Side-chain swaps in an antibody Fv against a Cry22Aa Ig-like domain-containing protein

The target is the pesticidal crystal protein Cry22Aa Ig-like domain-containing protein from unclassified Bacteroidota.

Target sequence: MKHCFNSFLGCLIVCLMISCNKTEDPSDTIQPFITMKGDNPVWIRVGEAYTEPGAHAWDVNELGDTISISNMLTIDNNVNTDIIGGYRVIYNVKDASGNEAKPVVRNVYVNIF

Starting Fv, numbered sequentially along each chain: VH: QVQLKQSDAELVKPGASVKISCKASGYTFIEVSIHWVKQKPEQGLDWIGYIVPAKGLTKYNEKFKDKVTLTADKSSSTASMHLNSLTSEDSAVYFCKRIELYIEYWGQGTTLTVSS VL: DILMTQSHKFMSTSVGDRVSITCKASQDIRNNLAWYQQKPGRSPKVLIYSASNRETGVPDRFTGSGSGTDFTLTISNVQSEDLTDYFCQQNYKLPRTFGVGTKLELK

The predicted pose of the binder on its target:
Amino acid sequence: MKHCFNSFLGCLIVCLMISCNKTEDPSDTIQPFITMKGDNPVWIRVGEAYTEPGAHAWDVNELGDTISISNMLTIDNNVNTDIIGGYRVIYNVKDASGNEAKPVVRNVYVNIF
Amino acid sequence: QVQLKQSDAELVKPGASVKISCKASGYTFIEVSIHWVKQKPEQGLDWIGYIVPAKGLTKYNEKFKDKVTLTADKSSSTASMHLNSLTSEDSAVYFCKRIELYIEYWGQGTTLTVSS
Amino acid sequence: DILMTQSHKFMSTSVGDRVSITCKASQDIRNNLAWYQQKPGRSPKVLIYSASNRETGVPDRFTGSGSGTDFTLTISNVQSEDLTDYFCQQNYKLPRTFGVGTKLELK
């Protein structure tokens, strides 16, 4: 069992609280991360063009150095500037070892301003 | 180009605390880790730890874990190392550095002298 | 922790000579070794990375060799500006560890 917390993962018996002397969760030290370019949020008049600023993706190796993995970045962009609404541009990356970054979100608002 | 500018030499008394700063320029500060190294006057070097500014992620050499705290200020592109409870064993030159794919950029070093 | 041993703290040589500085790791680190040069009052400078690859701008007279546990920095045709300090560092796992250095002196 890797964590002490409220949820049950089939081990109910003695996970009382608390002074679990666990080291940091290893996935937090090896997770890649994403740095967003440009503004967040973005406000656009309906009918104006949206140019996605992009993001960089980074891995942290076992020695603590940051390494670009931007070639593995995926961007889920469904912004439609002809339709008033709030849109979420979602950035994800998974490194070669299968570790996933926390998703990063850009909020894009299309309105009549 | 890439530069790491460290704070000036410090002369302090035992028991005090000190902050050594490392101001970065010429690259996107938050995306690259900063490592810290201690060099004793007799040329021994010890790796202290690192910080990844974008995540606030730190890792420490166990021998410095209770001595050192690493921080980063994104708005000023400055990494800092805080040393507490200073003794004469903390007298050394301290370097910050960053590594980009085998290319290393080092600060100029900050000399700390702990003297009674 | 991986211990990095440089057996000679001082080595005497003459300009034009060939000198070899050794570094031994306490366990197999493959080729994960860097060599540094440091002049008095200056920051360390990388000469060799990954045991044998010369960093940009480093003269051809500097050669790194070895793998596993035994590593050598060879300086052929020693120049007066080479009479300074050299140390190795392992980049295999944390904590990164360094040799204590070898000072190259004029004979």

All structures and outcomes here are computed, and none has been confirmed by experiment.

Round 1. VH E31Q, S33A and I99T are examined together, and predicted binding is diminished. In the parent, VH Glu31 (CDR-H1) hydrogen-bonds to target Thr35 and His56 and rests against Trp58. VH Ser33 bonds to the target Gly64 backbone, while VH Ile99 (CDR-H3) only grazes target Asp65. The variant has no reliable pose. Losing the carboxylate or the serine hydroxyl could be responsible.

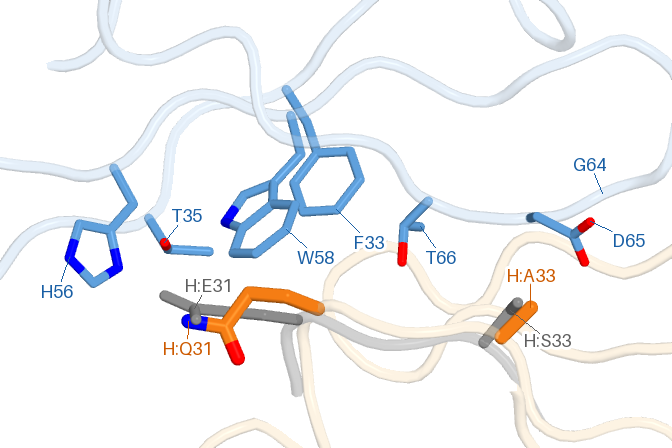
VH E31Q and S33A are overlaid on the parent's pose near target Thr35, His56 and Gly64, with old side chains gray, new ones orange and target residues blue. Throughout, dashed lines are the polar contacts of just the one model drawn; the discussion ignores those that don't recur across predictions.

Round 2. Scoring of VH E31W places it far below the parent in predicted binding. No dependable pose emerges. A bulky indole cannot accept hydrogen bonds as glutamate does, and it may crowd target His56 and Trp58.

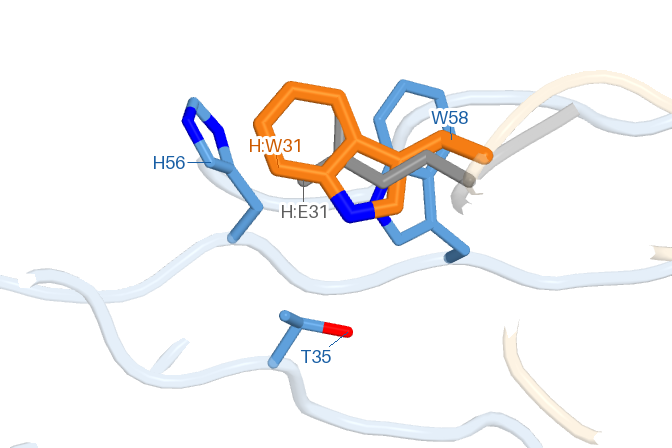
VH E31W is shown with target Thr35, His56 and Trp58.

Round 3. Once VH E31L is in the sequence, predicted affinity is much lower, and the pose is again uncertain. Leucine is closer to glutamate in size but nonpolar, which suggests that this position needs polar bonding as well as fit.

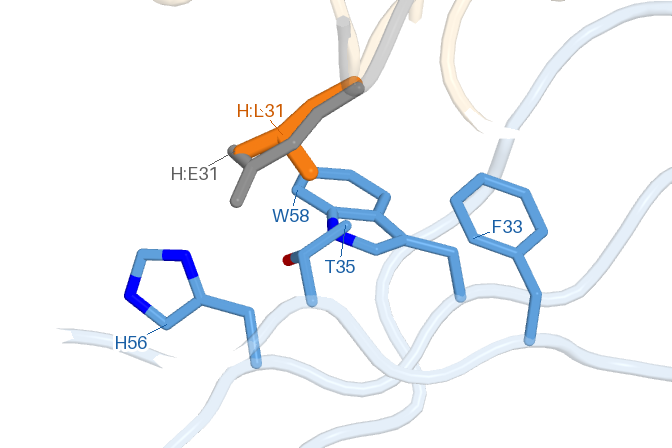
VH E31L is overlaid on the parent's pose beside target Thr35, His56 and Trp58.

Round 4. The model suggests that VH A54K with VL Y92A and L94Y leaves affinity far lower than before. In the parent, VH Ala54 (CDR-H2) touches target Phe33. In CDR-L3, VL Leu94 lies against target loop residues Glu62 and Leu63, and VL Tyr92 brushes Leu63. A charge beside Phe33 or a larger ring at the loop could be costly, but the variant yields no trustworthy pose to check.

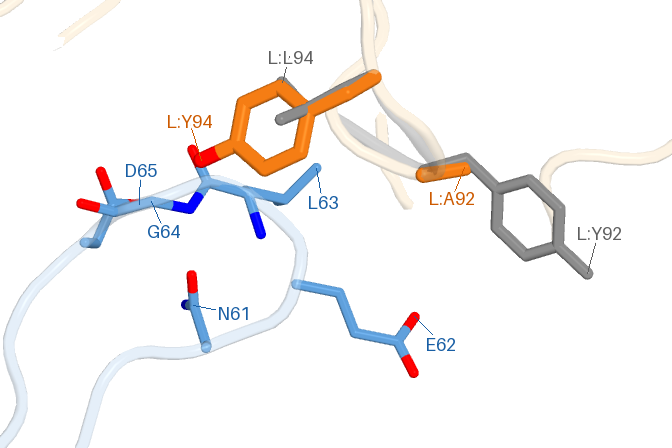
VL L94Y and Y92A are overlaid on the parent's pose near target Glu62 and Leu63.

Round 5. Here VH S33P, K55I and I99N are examined. Predicted binding is essentially unaffected, and the parent stays. VH Pro33 replaces serine's hydrogen bond with packing along target Gly64, Asp65 and Thr66. VH Ile55 keeps lysine's contact with target Phe33 but loses its bond to the Gln31 backbone. VH Asn99 gains a bond to target Asp65, while VH His35 shifts its own from Asp65 to the Gly64 backbone. These gains and losses may cancel.

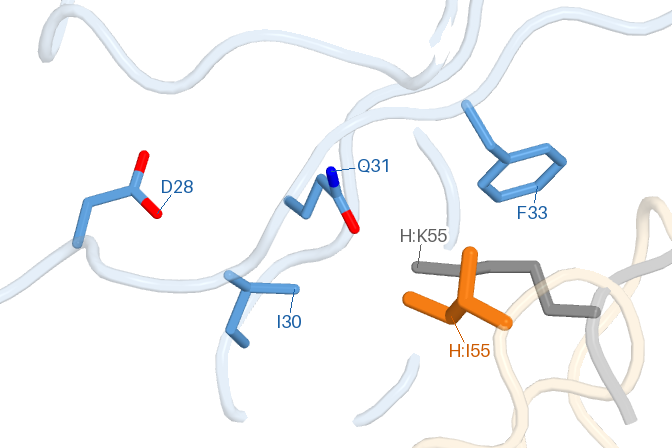
VH K55I is shown with target Ile30, Gln31 and Phe33.

Round 6. Scoring puts VH S33A, V52P and I99L far below the parent in modelled affinity, with no convincing pose. The parent's VH Val52 nestles among target Phe33, Val60 and Thr66, and proline may distort CDR-H2 there. Alanine at VH 33 also lacks serine's hydroxyl and probably offers less packing than proline did.

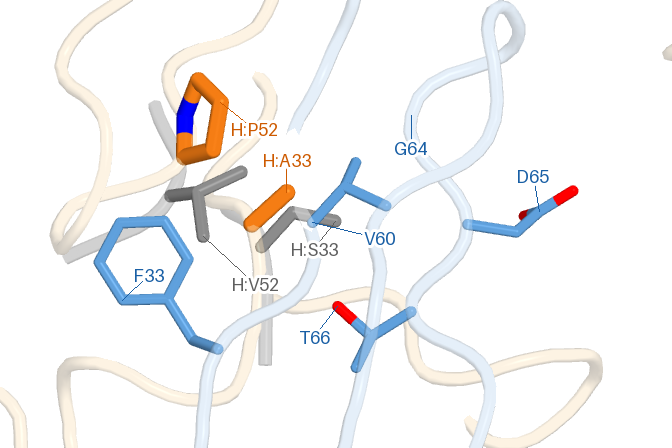
VH S33A and V52P are shown with target Phe33, Val60, Gly64 and Thr66.

Round 7. With VH S33N, VH Y50N and VL L94I in place, expected affinity is much lower and the pose is unresolved. The swaps remove the VH Tyr50 ring from target Gly64, alter the serine bonded to that glycine, and reshape the contact with Leu63. Glycine leaves its backbone exposed, and asparagine may cover it less well than a flat ring.

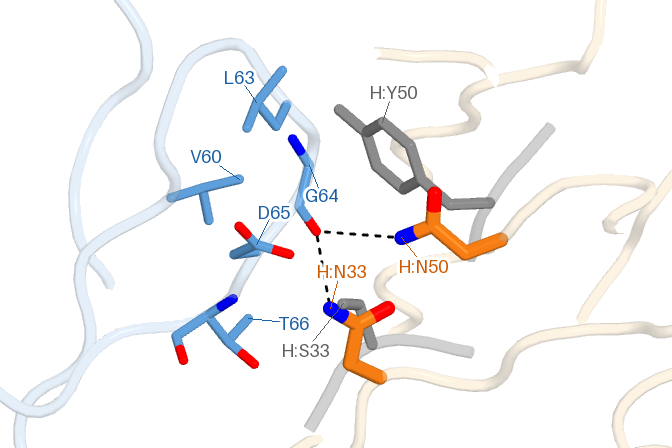
VH S33N and Y50N are shown with target Leu63, Gly64 and Asp65.

Round 8. The model suggests that VH A54M raises affinity, and this variant becomes the parent. Alanine reaches only target Phe33, whereas methionine also reaches Thr35 on the same strand. Its long, flexible, nonpolar side chain probably covers this surface more fully. Hydrogen bonds also appear between VH Ser33 and target Thr66, and between VH His35 and the target Gly64 backbone.

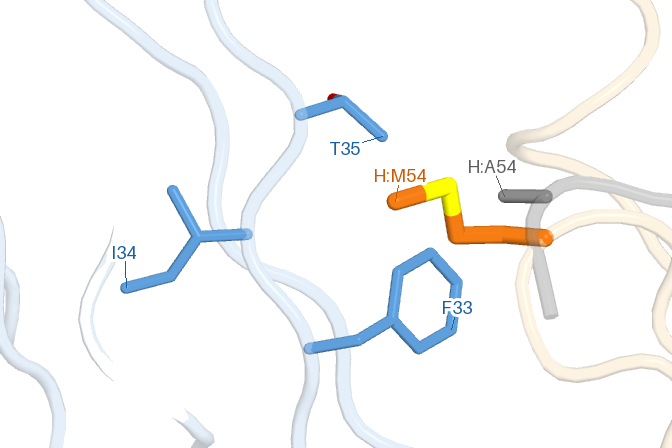
VH A54M is shown with target Phe33, Ile34 and Thr35.

Round 9. VH E31K, M54V and K55R are examined together, and predicted binding is greatly diminished. No reliable pose remains. The swaps reverse the charge of VH Glu31, now bonded to target Thr35 and Trp58, shorten the new methionine, and put a bulkier cation beside target Phe33. The charge reversal is a plausible cause, though it is not isolated.

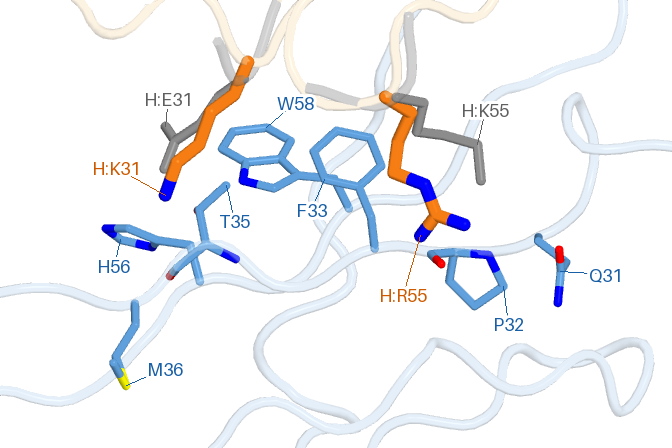
VH E31K and K55R are overlaid on the parent's pose near target Gln31, Phe33, Thr35 and Trp58.

Round 10. Scoring of VH Y50F with VL L94V and R96Y places predicted binding far below the parent's, and the complex cannot be modelled with confidence. VL Arg96 (CDR-L3) forms a salt bridge with target Asp65 and bonds to the Leu63 backbone. Tyrosine cannot supply that charge, which may matter more than trimming the side chains against target Gly64 and Leu63.

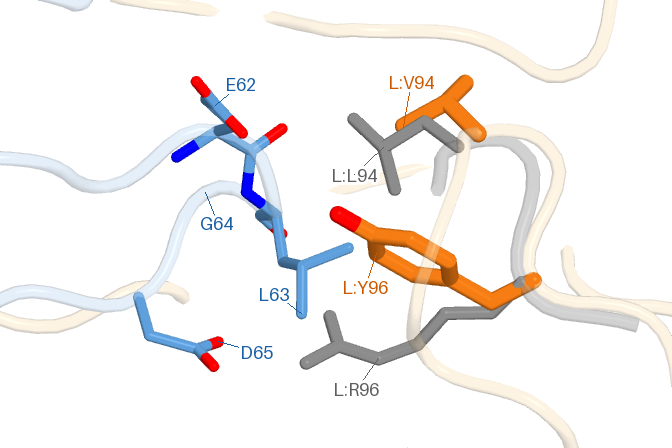
VL R96Y and L94V are overlaid on the parent's pose near target Leu63 and Asp65.

Round 11. Once VH I30L is introduced, predicted affinity is lower. VH Ile30 (CDR-H1) rests on target Thr35, whereas leucine gives up that contact and only skims Phe33. The two are isomers, so shape probably accounts for the difference.

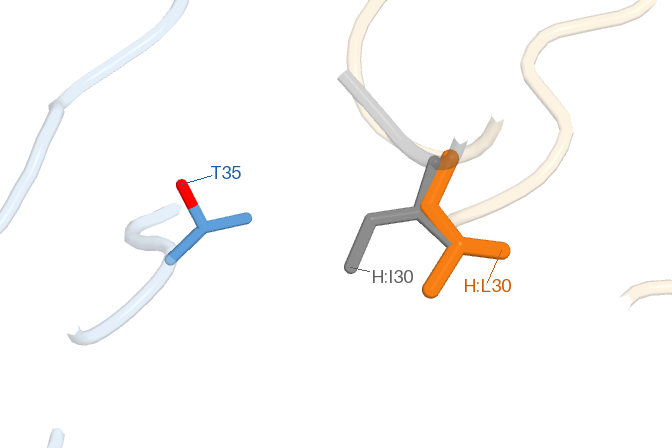
VH I30L is shown with target Thr35.

Round 12. The model suggests that VH K55F and L57I with VL N91D leave affinity higher than before, and all are carried forward. VH Phe55 gives up lysine's bond to the target Gln31 backbone but lies against both Ile30 and Phe33. VH Ile57 also meets target Ile30, where the parent's leucine has no stable contact. This nonpolar cover seems to outweigh the lost bond and VH Val52's withdrawal from target Phe33 and Thr66. VL Asp91, like the asparagine, only grazes target Leu63.

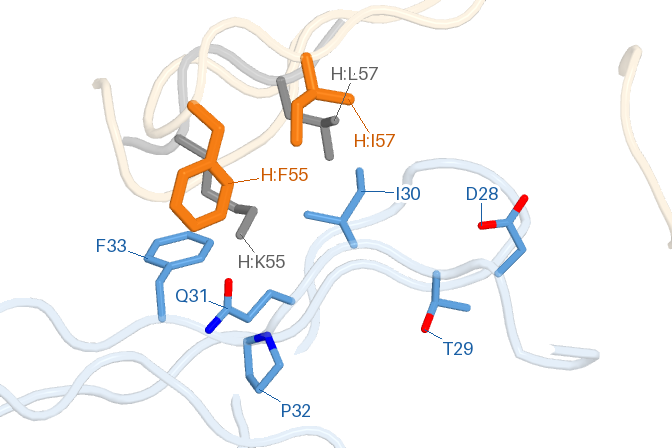
VH K55F and L57I are shown with target Ile30, Gln31 and Phe33.

Round 13. Here VH F55K is examined alone, and predicted binding is diminished. Lysine still touches target Phe33, but it loses Ile30 and does not recover the Gln31 bond. This reversal indicates that VH Phe55 contributes to the gain in round 12, probably by spanning the hydrophobic patch.

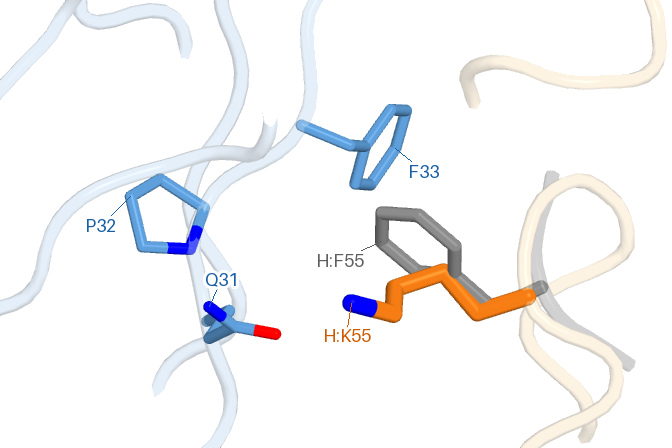
VH F55K is shown near target Gln31 and Phe33, with the parent overlaid on the new pose.

Round 14. Scoring puts VH E31M and I57L with VL R96M far below the parent in expected affinity, without a credible pose. The methionines can replace neither VH Glu31's hydrogen bond to target Thr35 nor VL Arg96's salt bridge to Asp65, and the contact with target Ile30 is also at risk. The separate costs are unknown.

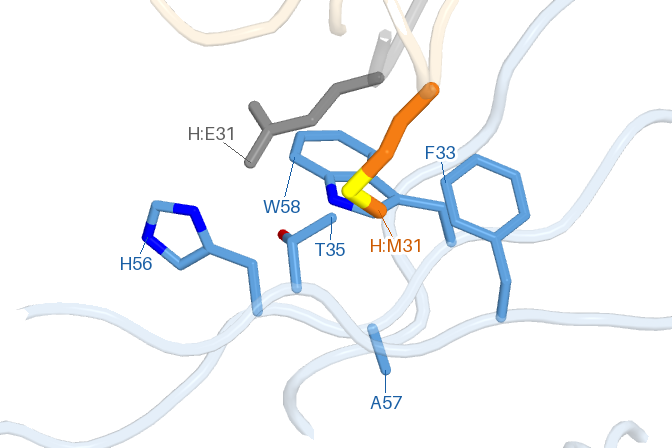
VH E31M is overlaid on the parent's pose beside target Thr35, His56 and Trp58.

Round 15. With VH V32F, VH Y102H and VL E55A in the sequence, predicted affinity is higher, and the variant becomes the parent. Valine at VH 32 (CDR-H1) scarcely reaches target Thr66, whereas phenylalanine settles against both Thr66 and Trp58. VH 102 and VL 55 make no lasting target contact before or after. The added aromatic packing is the likeliest explanation, although it is not tested alone.

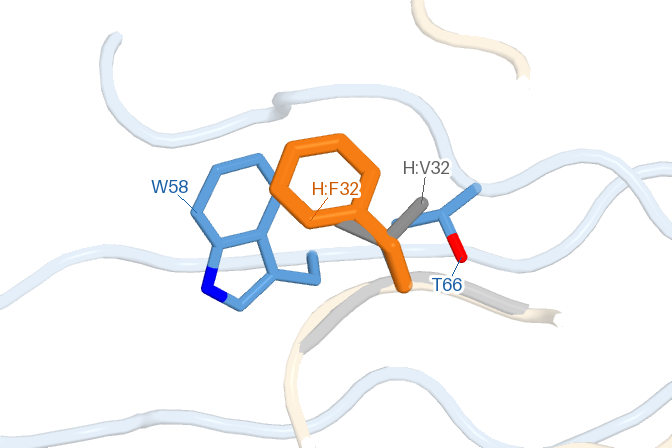
VH V32F is shown with target Trp58 and Thr66.

Round 16. The model suggests that VH I30F leaves affinity lower than before. Phenylalanine touches target Thr35 just as isoleucine does, so the contacts do not explain the loss. Together with round 11, this hints at a preference for isoleucine's β-branched shape.

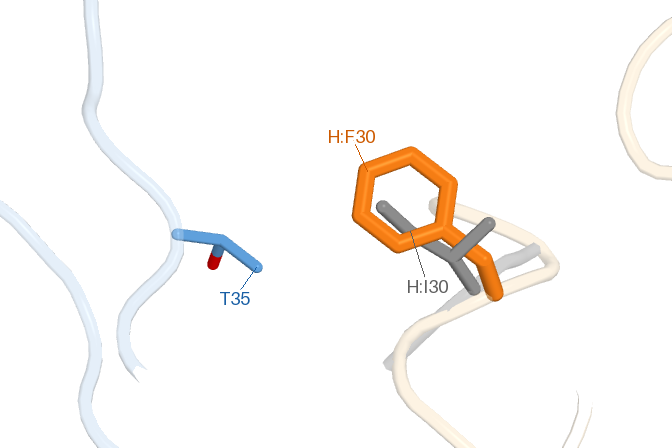
VH I30F is shown with target Thr35.

Round 17. VH Y50Q, V52L and F55I are examined together, and predicted binding is greatly diminished. VH Gln50 trades ring packing for hydrogen bonds to target Asp65 and the Leu63 and Gly64 backbone. VH Leu52 adds target Phe33 and Thr66 to its Val60 contact. However, VH Ile55 leaves target Phe33 and only brushes Ile30 and Val60. The pose shifts, separating VH Phe32 and Ser33 from target Thr66 and breaking the VH His35 bond to Gly64. The new contacts apparently do not compensate.

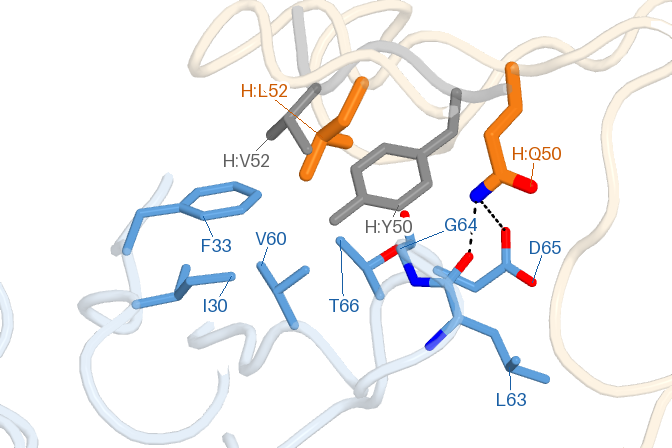
VH Y50Q and V52L are shown with target Phe33, Val60, Leu63, Gly64, Asp65 and Thr66.

The best design overall is the round 15 variant, which has a confidently modelled interface and far better predicted binding than the start. It carries VH V32F, A54M, K55F, L57I and Y102H, and VL E55A and N91D.

Final Fv: VH: QVQLKQSDAELVKPGASVKISCKASGYTFIEFSIHWVKQKPEQGLDWIGYIVPMFGITKYNEKFKDKVTLTADKSSSTASMHLNSLTSEDSAVYFCKRIELHIEYWGQGTTLTVSS VL: DILMTQSHKFMSTSVGDRVSITCKASQDIRNNLAWYQQKPGRSPKVLIYSASNRATGVPDRFTGSGSGTDFTLTISNVQSEDLTDYFCQQDYKLPRTFGVGTKLELK

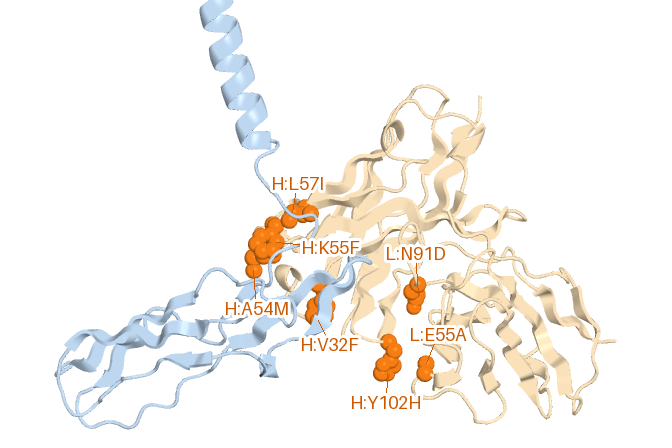
The final complex is shown with the target pale blue, the Fv pale orange and side chains that differ from the start as orange spheres.

The predictions favor a binder that keeps its polar anchors and extends nonpolar packing around them. VH Glu31 bonds to target Thr35 and Trp58. VL Arg96 pairs with target Asp65, while VH Ser33, His35 and Tyr50 hold the stretch around Gly64. Target Ile30 and Phe33 suit hydrophobic CDR-H2 side chains, namely VH Met54, Phe55 and Ile57. The models also favor VH Ile30 on target Thr35, and the best design places VH Phe32 on Trp58, VH Val52 on Val60 and VL Leu94 on Leu63.

The predictions argue against nonpolar replacements for VH Glu31, leucine or phenylalanine at VH 30, and lysine at VH 55. Changing VH Tyr50, VH Val52, VL Leu94 or VL Arg96 also looks risky, although that evidence comes only from combined swaps. Extra hydrogen bonds offer no predicted benefit when they come with lost packing and a shifted pose.